Interviewer: What is the target?

Designer: It is a Tox-PL domain-containing protein from Gammaproteobacteria, possibly just one domain of it, and our binder is a nanobody. The structures are models, so read every effect on binding as a prediction.

Interviewer: The target sequence is: METSSILNDTAGSIRDVNPGYPTEGRTHNCVNCAIATDATLGVNPASALPINSKNGVSISVLEKQYGTKFQNVSGPNNIIEQMSNAGTGARGIVFGSYGPGQPGHVFNVVNQNGKIRFLDGQTGKAADMSKFKSFKFLRTN

The starting nanobody, numbered sequentially rather than by an antibody scheme, is: QVQLQESGGGLVQAGGSLRLSCAVSGISVSDVDVYWYRQAPGKQRELVAIIFSFGTTYYADSAKGRFTISRDNTKNTVYLQMDNLKPEDTAVYYCNAWDGVRDYWGQGTQVTVSS

Here is the predicted structure of the unmutated complex.
């Protein structure tokens, strides 16, 4: 069965999502990286395009891409609980805000056989949620 | 090379406590998400607790209120403190680390809780 949304080494690694990080155009393209990561988790490997803006792109692009709105959440524990309840193969995108007037960051979350995993396709690593002051959450499937 | 080594298992009477350790080498514990799993005979492996690289913890219902996962960056070790142990907690306990790409597993440590 190929409908499982499981990241693995052979289906297109998160390391392949943003080639050349941290070169110019690849430190602020987190929206493109989140789309490419979600596609990769759905077993359709993709790479993110760079952008010219140092402020990134509005998260409304993601809402249009996936046909749903980001919800405000109280923090990482709320996201983890929702993803655990949604079961294996659930995918989502997290928006973390650094505070008013600052760009935020987006990254992915997946339920992989009970393991809740946060992935940052821009860096090619597990996401670091420790710097954000508030969170929004969007399911992609 | 990344290696995980569990320790701290053993035989304990119901109501007692154990502290499991997962010593990590080859990577910093602050760069990985670490999971504790357990598997009892005849049962499927089940999640017990998570400590994410960013420090947030998560507990399965069976562990809430009795078990505590923690991390010591100086010793590069993750712990599972297990209090008020019950015979139902008898299992092999495994630690697993995930660096964003690869999973690393320990060998497991046996925990046996006698009535």
């Amino acid at each position: 069965m190929e409908t499982s949304s499981i990241l693995n080494d052979t289906a297109g690694s998160i390391r392949d999502v943003n080639p050349g990080y941290p070169t110019e155009g690849r430190t602020h393209n987190c929206v493109n990286c989140a789309i490419a990561t979600d596609a990769t988790l759905g077993v359709n490997p993709a790479s993110a395009l760079p952008i010219n803006s140092k402020n990134g792109v509005s998260i409304s692009v993601l809402e249009k891409q996936y046909g749903t709105k980001f919800q405000n959440v109280s923090g990482p524990n709320n996201i983890i609980e929702q993803m655990s309840n949604a079961g294996t193969g659930a995918r989502g995108i997290v928006f973390g805000s650094y505070g008013p007037g600052q760009p935020g960051h987006v990254f992915n979350v997946v339920n992989q056989n009970g393991k809740i995993r946060f992935l940052d396709g821009q860096t090619g690593k597990a996401a670091d949620m420790s710097k954000f002051k508030s969170f929004k959450f969007l399911r992609t499937n | 090379q990344v290696q995980l080594q569990e320790s701290g298992g053993g035989l304990v009477q119901a109501g007692g406590s154990l502290r499991l350790s997962c010593a990590v080498s080859g990577i910093s514990v602050s760069d990985v998400d670490v999971y504790w799993y357990r598997q009892a005979p005849g049962k499927q492996r089940e999640l017990v607790a998570i400590i994410f690289s960013f420090g947030t913890t998560y507990y399965a219902d069976s562990a809430k209120g009795r078990f505590t996962i923690s991390r010591d960056n100086t010793k590069n070790t993750v712990y599972l403190q297990m209090d008020n142990l019950k015979p139902e907690d008898t299992a092999v306990y495994y630690c697993n680390a995930w660096d964003g790409v690869r999973d690393y597993w320990g060998q497991g440590t046996q925990v046996t809780v006698s009535s």

Where is the site?

Designer: It centers on the target strand from K115 to L119 and the stretch from G124 to S130. Helical residues P76 and I80 lie toward one side, and R15 toward the other.

Interviewer: What happens with T to Y at position 57 together with N to R at 96?

Designer: Computed binding goes down sharply. The binder's T57 in CDR2 only grazed target N77, while N96 in CDR3 hydrogen-bonded to target K115. The variant has no reliable placement. An arginine near that lysine could be repelled, but either edit may be responsible.

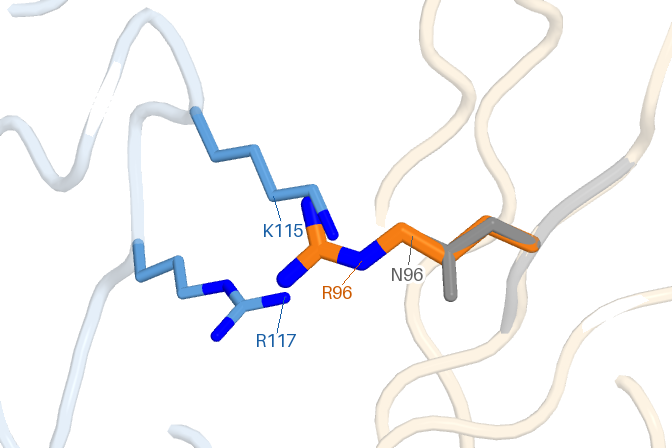
N96R overlaid on the earlier design's pose near target K115 and R117, with the old side chain gray, the new one orange and target residues blue. The close-ups each come from a single predicted structure, whose polar contacts are dashed; the description keeps to bonds found in a majority of the models.

Interviewer: How about F to Y at position 52 with V to A at 101?

Designer: This variant scores above the start and becomes the parent sequence. In CDR2, Y52 keeps the ring's contacts with target I80, I116 and F118 and adds a hydrogen bond to the I116 backbone. In CDR3, A101 rests against target R15, as valine did. Binder N96 and D103 lose their bonds to target K115, and binder R102 comes near the like-charged R15. The new hydrogen bond could outweigh those costs, though this pair cannot show which edit helps.

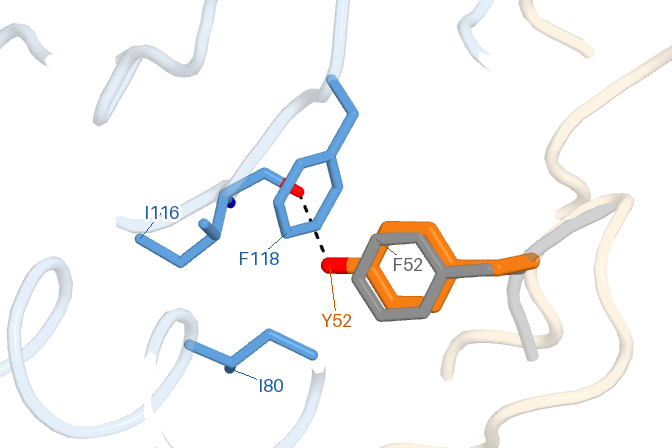
F52Y with target I80, I116 and F118.

Interviewer: And D to N at position 99?

Designer: It scores about level with the parent sequence, which stays. In CDR3, D99 made a salt bridge with target R15 and a backbone-to-backbone hydrogen bond with target A126. Neutral asparagine merely brushes A126, so those bonds appear dispensable here.

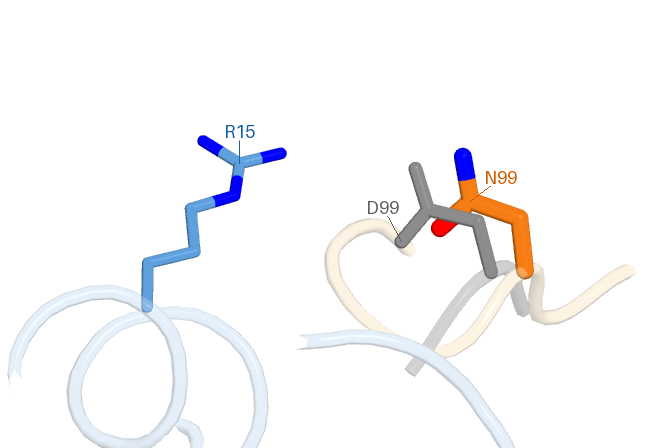
D99N beside target R15.

Interviewer: What does Y to L at position 52 do?

Designer: It is far inferior by the score, and the model cannot settle on a binding position. Leucine is hydrophobic, but it has neither the flat ring that lay against target I80, I116 and F118 nor a hydroxyl for the I116 backbone. Hydrophobicity alone seems insufficient.

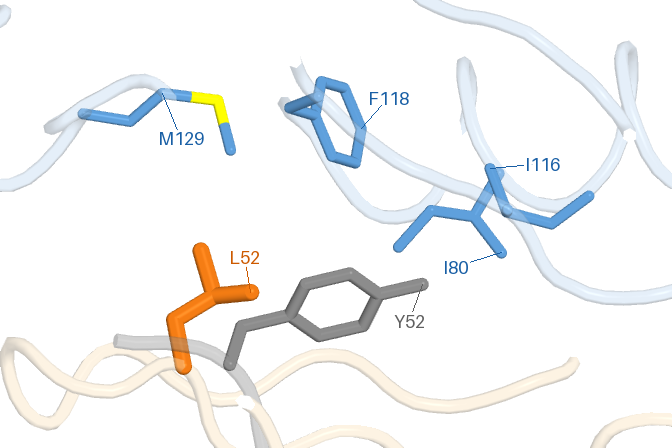
Y52L among target I80, I116, F118 and M129.

Interviewer: What about D to Y at position 99?

Designer: Computed binding goes down steeply, with no dependable arrangement of the complex. Asparagine gave up the same bonds to target R15 and A126 without a penalty, so the likelier problem is fitting a bulky ring into this part of CDR3.

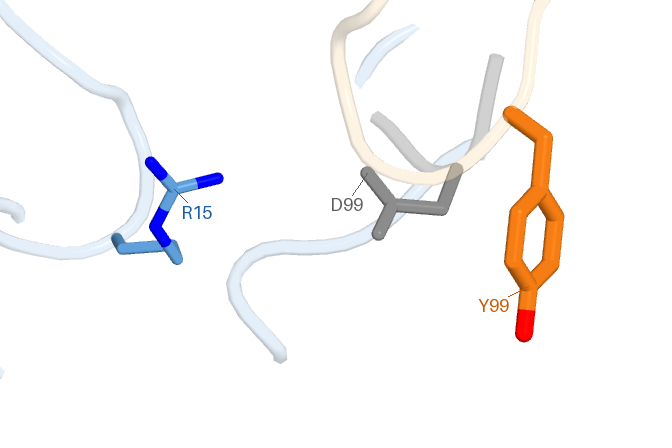
D99Y next to target R15.

Interviewer: How does Y to N at position 35 fare?

Designer: It is superior by the score, so N35 joins the parent sequence. The CDR1 tyrosine lay against target K115 and hydrogen-bonded to target R117, whereas asparagine hardly reaches either. Meanwhile, the binder's framework Y37 gains a hydrogen bond to K115. Removing the ring may give the lysine room to settle against that neighbor.

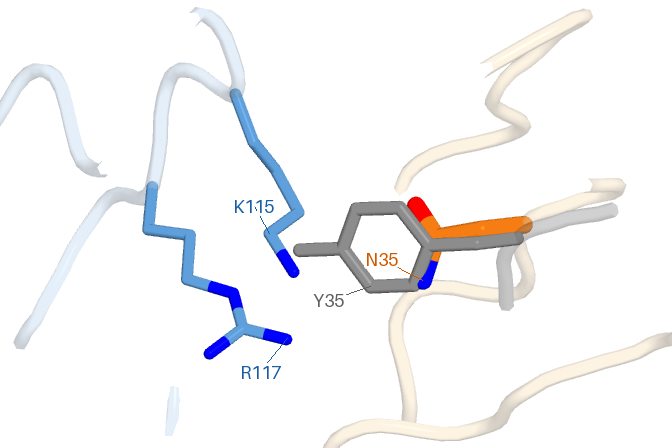
Y35N with target K115 and R117.

Interviewer: What comes of Y to F at position 52 plus A to S at 101?

Designer: The variant scores far below the parent sequence. F52 keeps its hydrophobic contacts but cannot bond to the target's I116 backbone, while S101 hydrogen-bonds to target R15. Binder D103 regains a salt bridge with target K115, but Y37 loses its bond to that lysine, F54 leaves target P76, and D99 loses its backbone bond to target A126. The missing hydroxyl is a suspect, although two edits blur the cause.

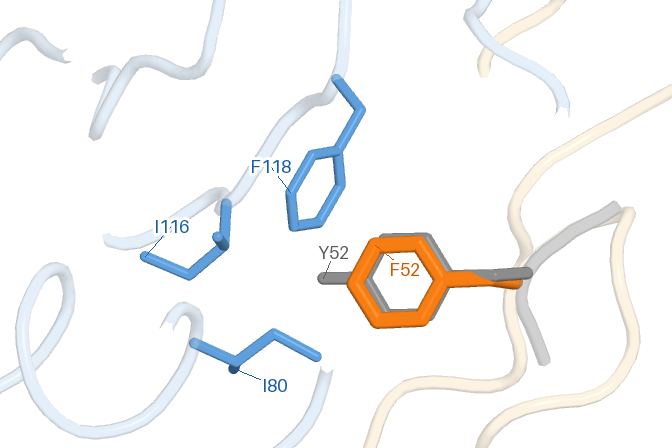
Y52F with target I80, I116 and F118.

Interviewer: And F to L at position 54?

Designer: Computed binding goes down a long way, and the placement becomes uncertain. F54 in CDR2 touched target P76, F118, M129 and S130. Leucine probably cannot cover that largely nonpolar patch as a ring does.

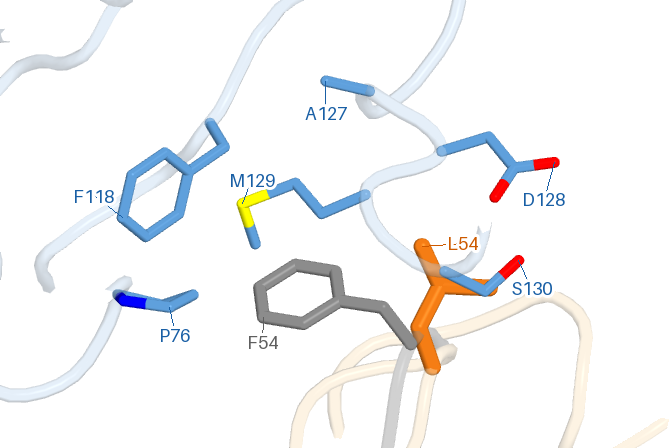
F54L among target P76, F118, A127, D128, M129 and S130.

Interviewer: What is the result of S to Y at position 53?

Designer: By the score it is much inferior. The CDR2 serine only skimmed target A127, while tyrosine lies along A126, A127 and D128 and hydrogen-bonds to their backbone. Binder D103 also gains a salt bridge with target K115. However, F54 loses target P76 and S130, and Y37 loses its bond to K115. The large ring seems to win its own contacts by displacing more valuable ones.

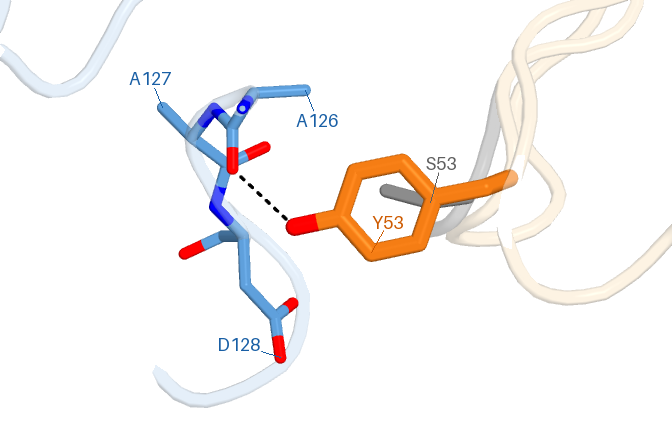
S53Y along target A126, A127 and D128.

Interviewer: What about N to T at position 35 with F to P at 54?

Designer: Together they score well below the parent sequence. T35 touches and hydrogen-bonds to target K115, and binder N96 bonds to it too, while Y37's bond disappears. P54 keeps target M129 and S130 but loses P76 and F118. Given the leucine result, I suspect the lost ring, though neither edit is isolated.

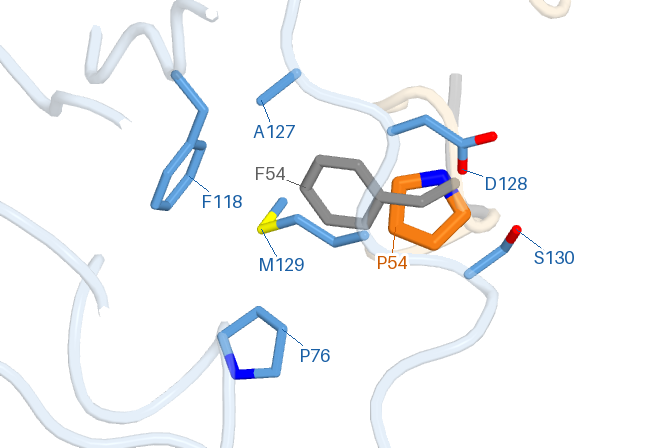
F54P with target P76, F118, A127, D128, M129 and S130.

Interviewer: What does Y to F at position 52 do by itself?

Designer: Computed binding goes down heavily. The ring still meets target I80, I116 and F118, but the hydrogen bond to the I116 backbone is gone, as are the bonds from binder Y37 to target K115 and binder D99 to target A126. This isolates the hydroxyl, which appears to hold the wider interface in register. Losing it could also explain the drop seen alongside S101.

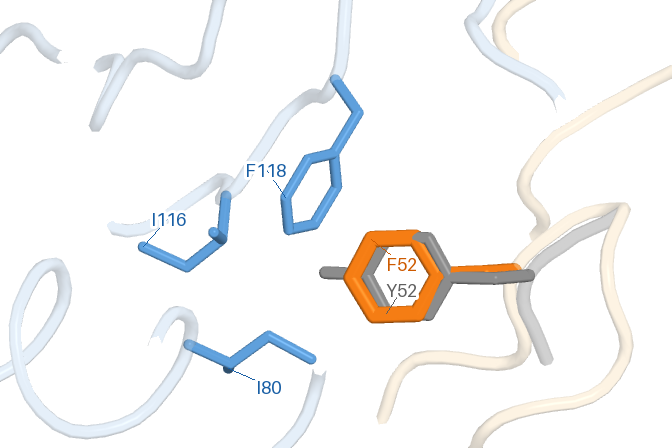
Y52F beside target I80, I116 and F118.

Interviewer: And A to D at position 101?

Designer: Computed binding is essentially unchanged, so the parent sequence keeps alanine. Aspartate stays against target R15, adds a salt bridge to it and hydrogen-bonds to target S13. Those bonds may only repay the cost of drawing charged groups out of water.

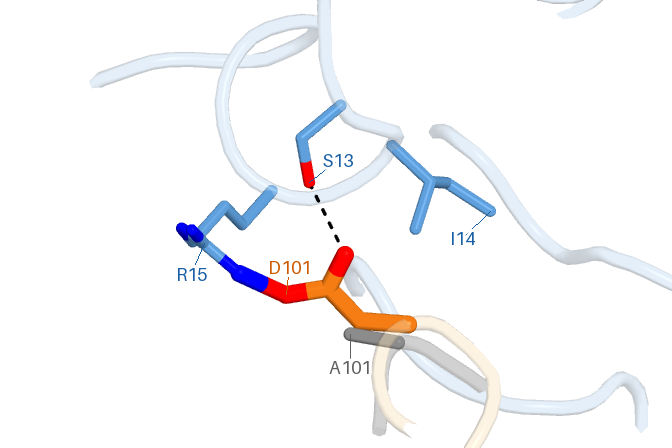
A101D near target S13, I14 and R15.

Interviewer: How does S to L at position 53 turn out?

Designer: Computed binding goes up, and L53 enters the parent sequence. Where serine scarcely met target A127, leucine lies against A126, A127 and D128, with no losses elsewhere. It seems large enough to fill the space without the disruption that tyrosine brought.

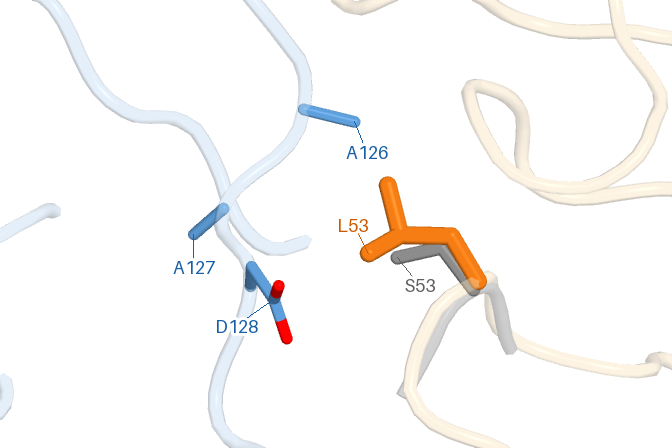
S53L along target A126, A127 and D128.

Interviewer: What happens with Y to N at position 52 and F to Y at 54?

Designer: The pair is greatly inferior by the score, and no trustworthy complex emerges. Asparagine removes the ring that sat on target I80, I116 and F118. Y54 adds a hydroxyl to the ring that met target P76, F118 and D128 through S130. Position 52 is sensitive enough to account for the drop, so tyrosine at 54 remains an open question.

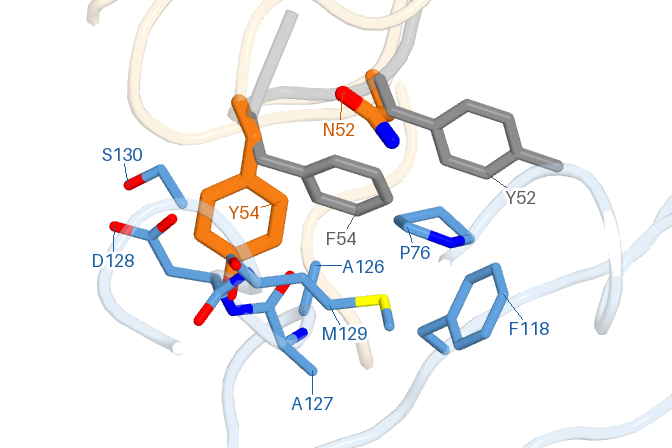
F54Y and Y52N overlaid on the earlier design's pose, with target P76, F118 and A126 through S130.

Interviewer: And Y to R at position 52?

Designer: It scores far below the parent sequence, with no well-defined docking. Arginine can donate hydrogen bonds, but it would put a flexible, charged side chain where a rigid ring met the target's nonpolar I80, I116 and F118, which is probably a poor match.

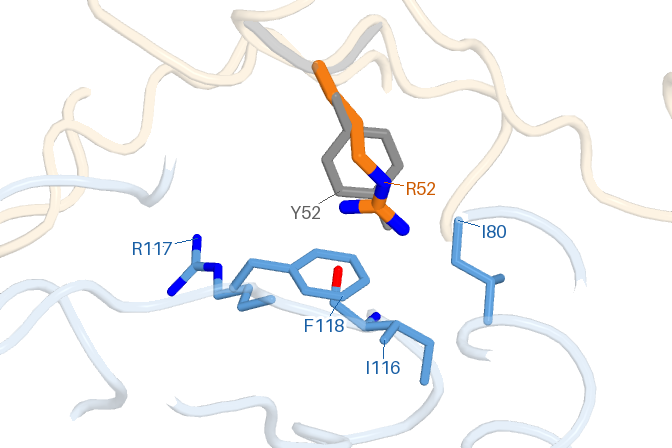
Y52R overlaid on the earlier design's pose, with target I80, I116, R117 and F118.

Interviewer: What about L to Q at position 53 with G to A at 100?

Designer: Computed binding goes down by a wide margin. Q53 gives up leucine's packing and only grazes target A126. In CDR3, G100 lightly touched target I6, I14, L119 and G124 through A126, whereas A100 presses on K125 and A126. Binder W98 loses target F118, and D99 loses its backbone bond to A126. The added methyl may push the loop away, but the lost leucine could matter as much.

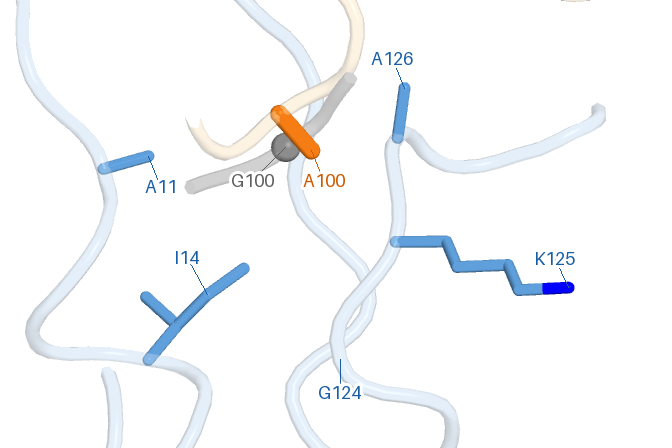
G100A near target A11, I14, G124, K125 and A126.

Interviewer: And F to L at position 54, now that 53 is leucine?

Designer: Again it is far inferior by the score, and the binder finds no convincing position. F54 spanned target P76, F118, D128, M129 and S130, and the neighboring leucine apparently cannot make up for that ring.

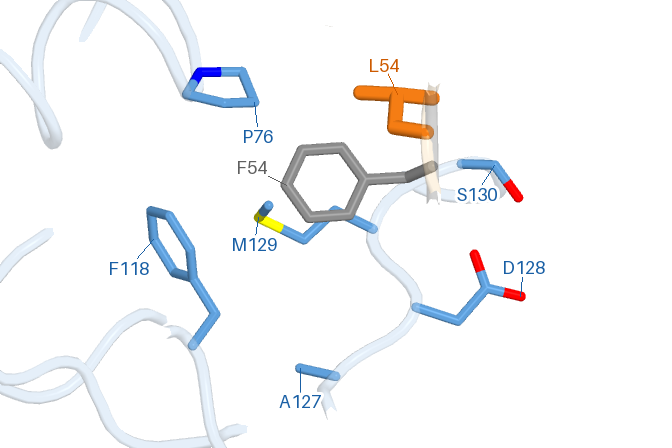
F54L with target P76, F118 and A127 through S130.

Interviewer: Which design is best overall?

Designer: The one carrying Y to N at 35, F to Y at 52, S to L at 53 and V to A at 101. It scores far above the start, and its interface is modeled with confidence.

Its sequence is: QVQLQESGGGLVQAGGSLRLSCAVSGISVSDVDVNWYRQAPGKQRELVAIIYLFGTTYYADSAKGRFTISRDNTKNTVYLQMDNLKPEDTAVYYCNAWDGARDYWGQGTQVTVSS

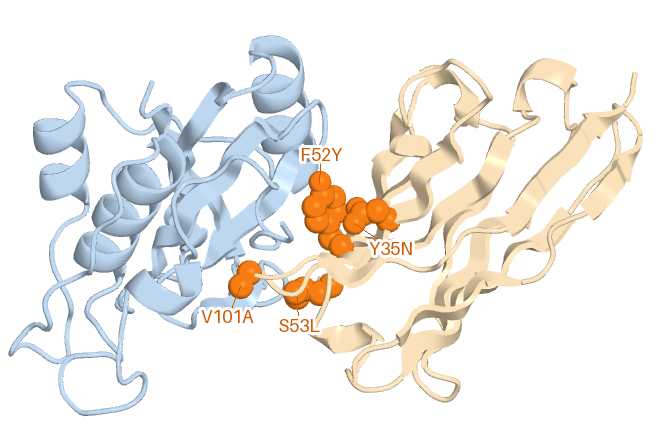
The whole final complex, with the target pale blue, the binder pale orange and side chains that differ from the start as orange spheres.

Interviewer: So what does this target want from a binder?

Designer: The predictions favor an interface built on CDR2: tyrosine at 52 to cover target I80, I116 and F118 and bond to the I116 backbone, leucine at 53 along target A126 to D128, and phenylalanine at 54 across target P76, F118 and M129. At 35 they prefer asparagine to tyrosine, with binder Y37 bonding to target K115. Binder W98, lying on target R117 to L119 and A126, and D103, paired with R117, also supply contacts, though neither is varied. Salt bridges to target R15 from 99 or 101 bring little predicted benefit. The things to avoid are losing the hydroxyl at 52, removing either CDR2 ring, and putting tyrosine at 53 or 99.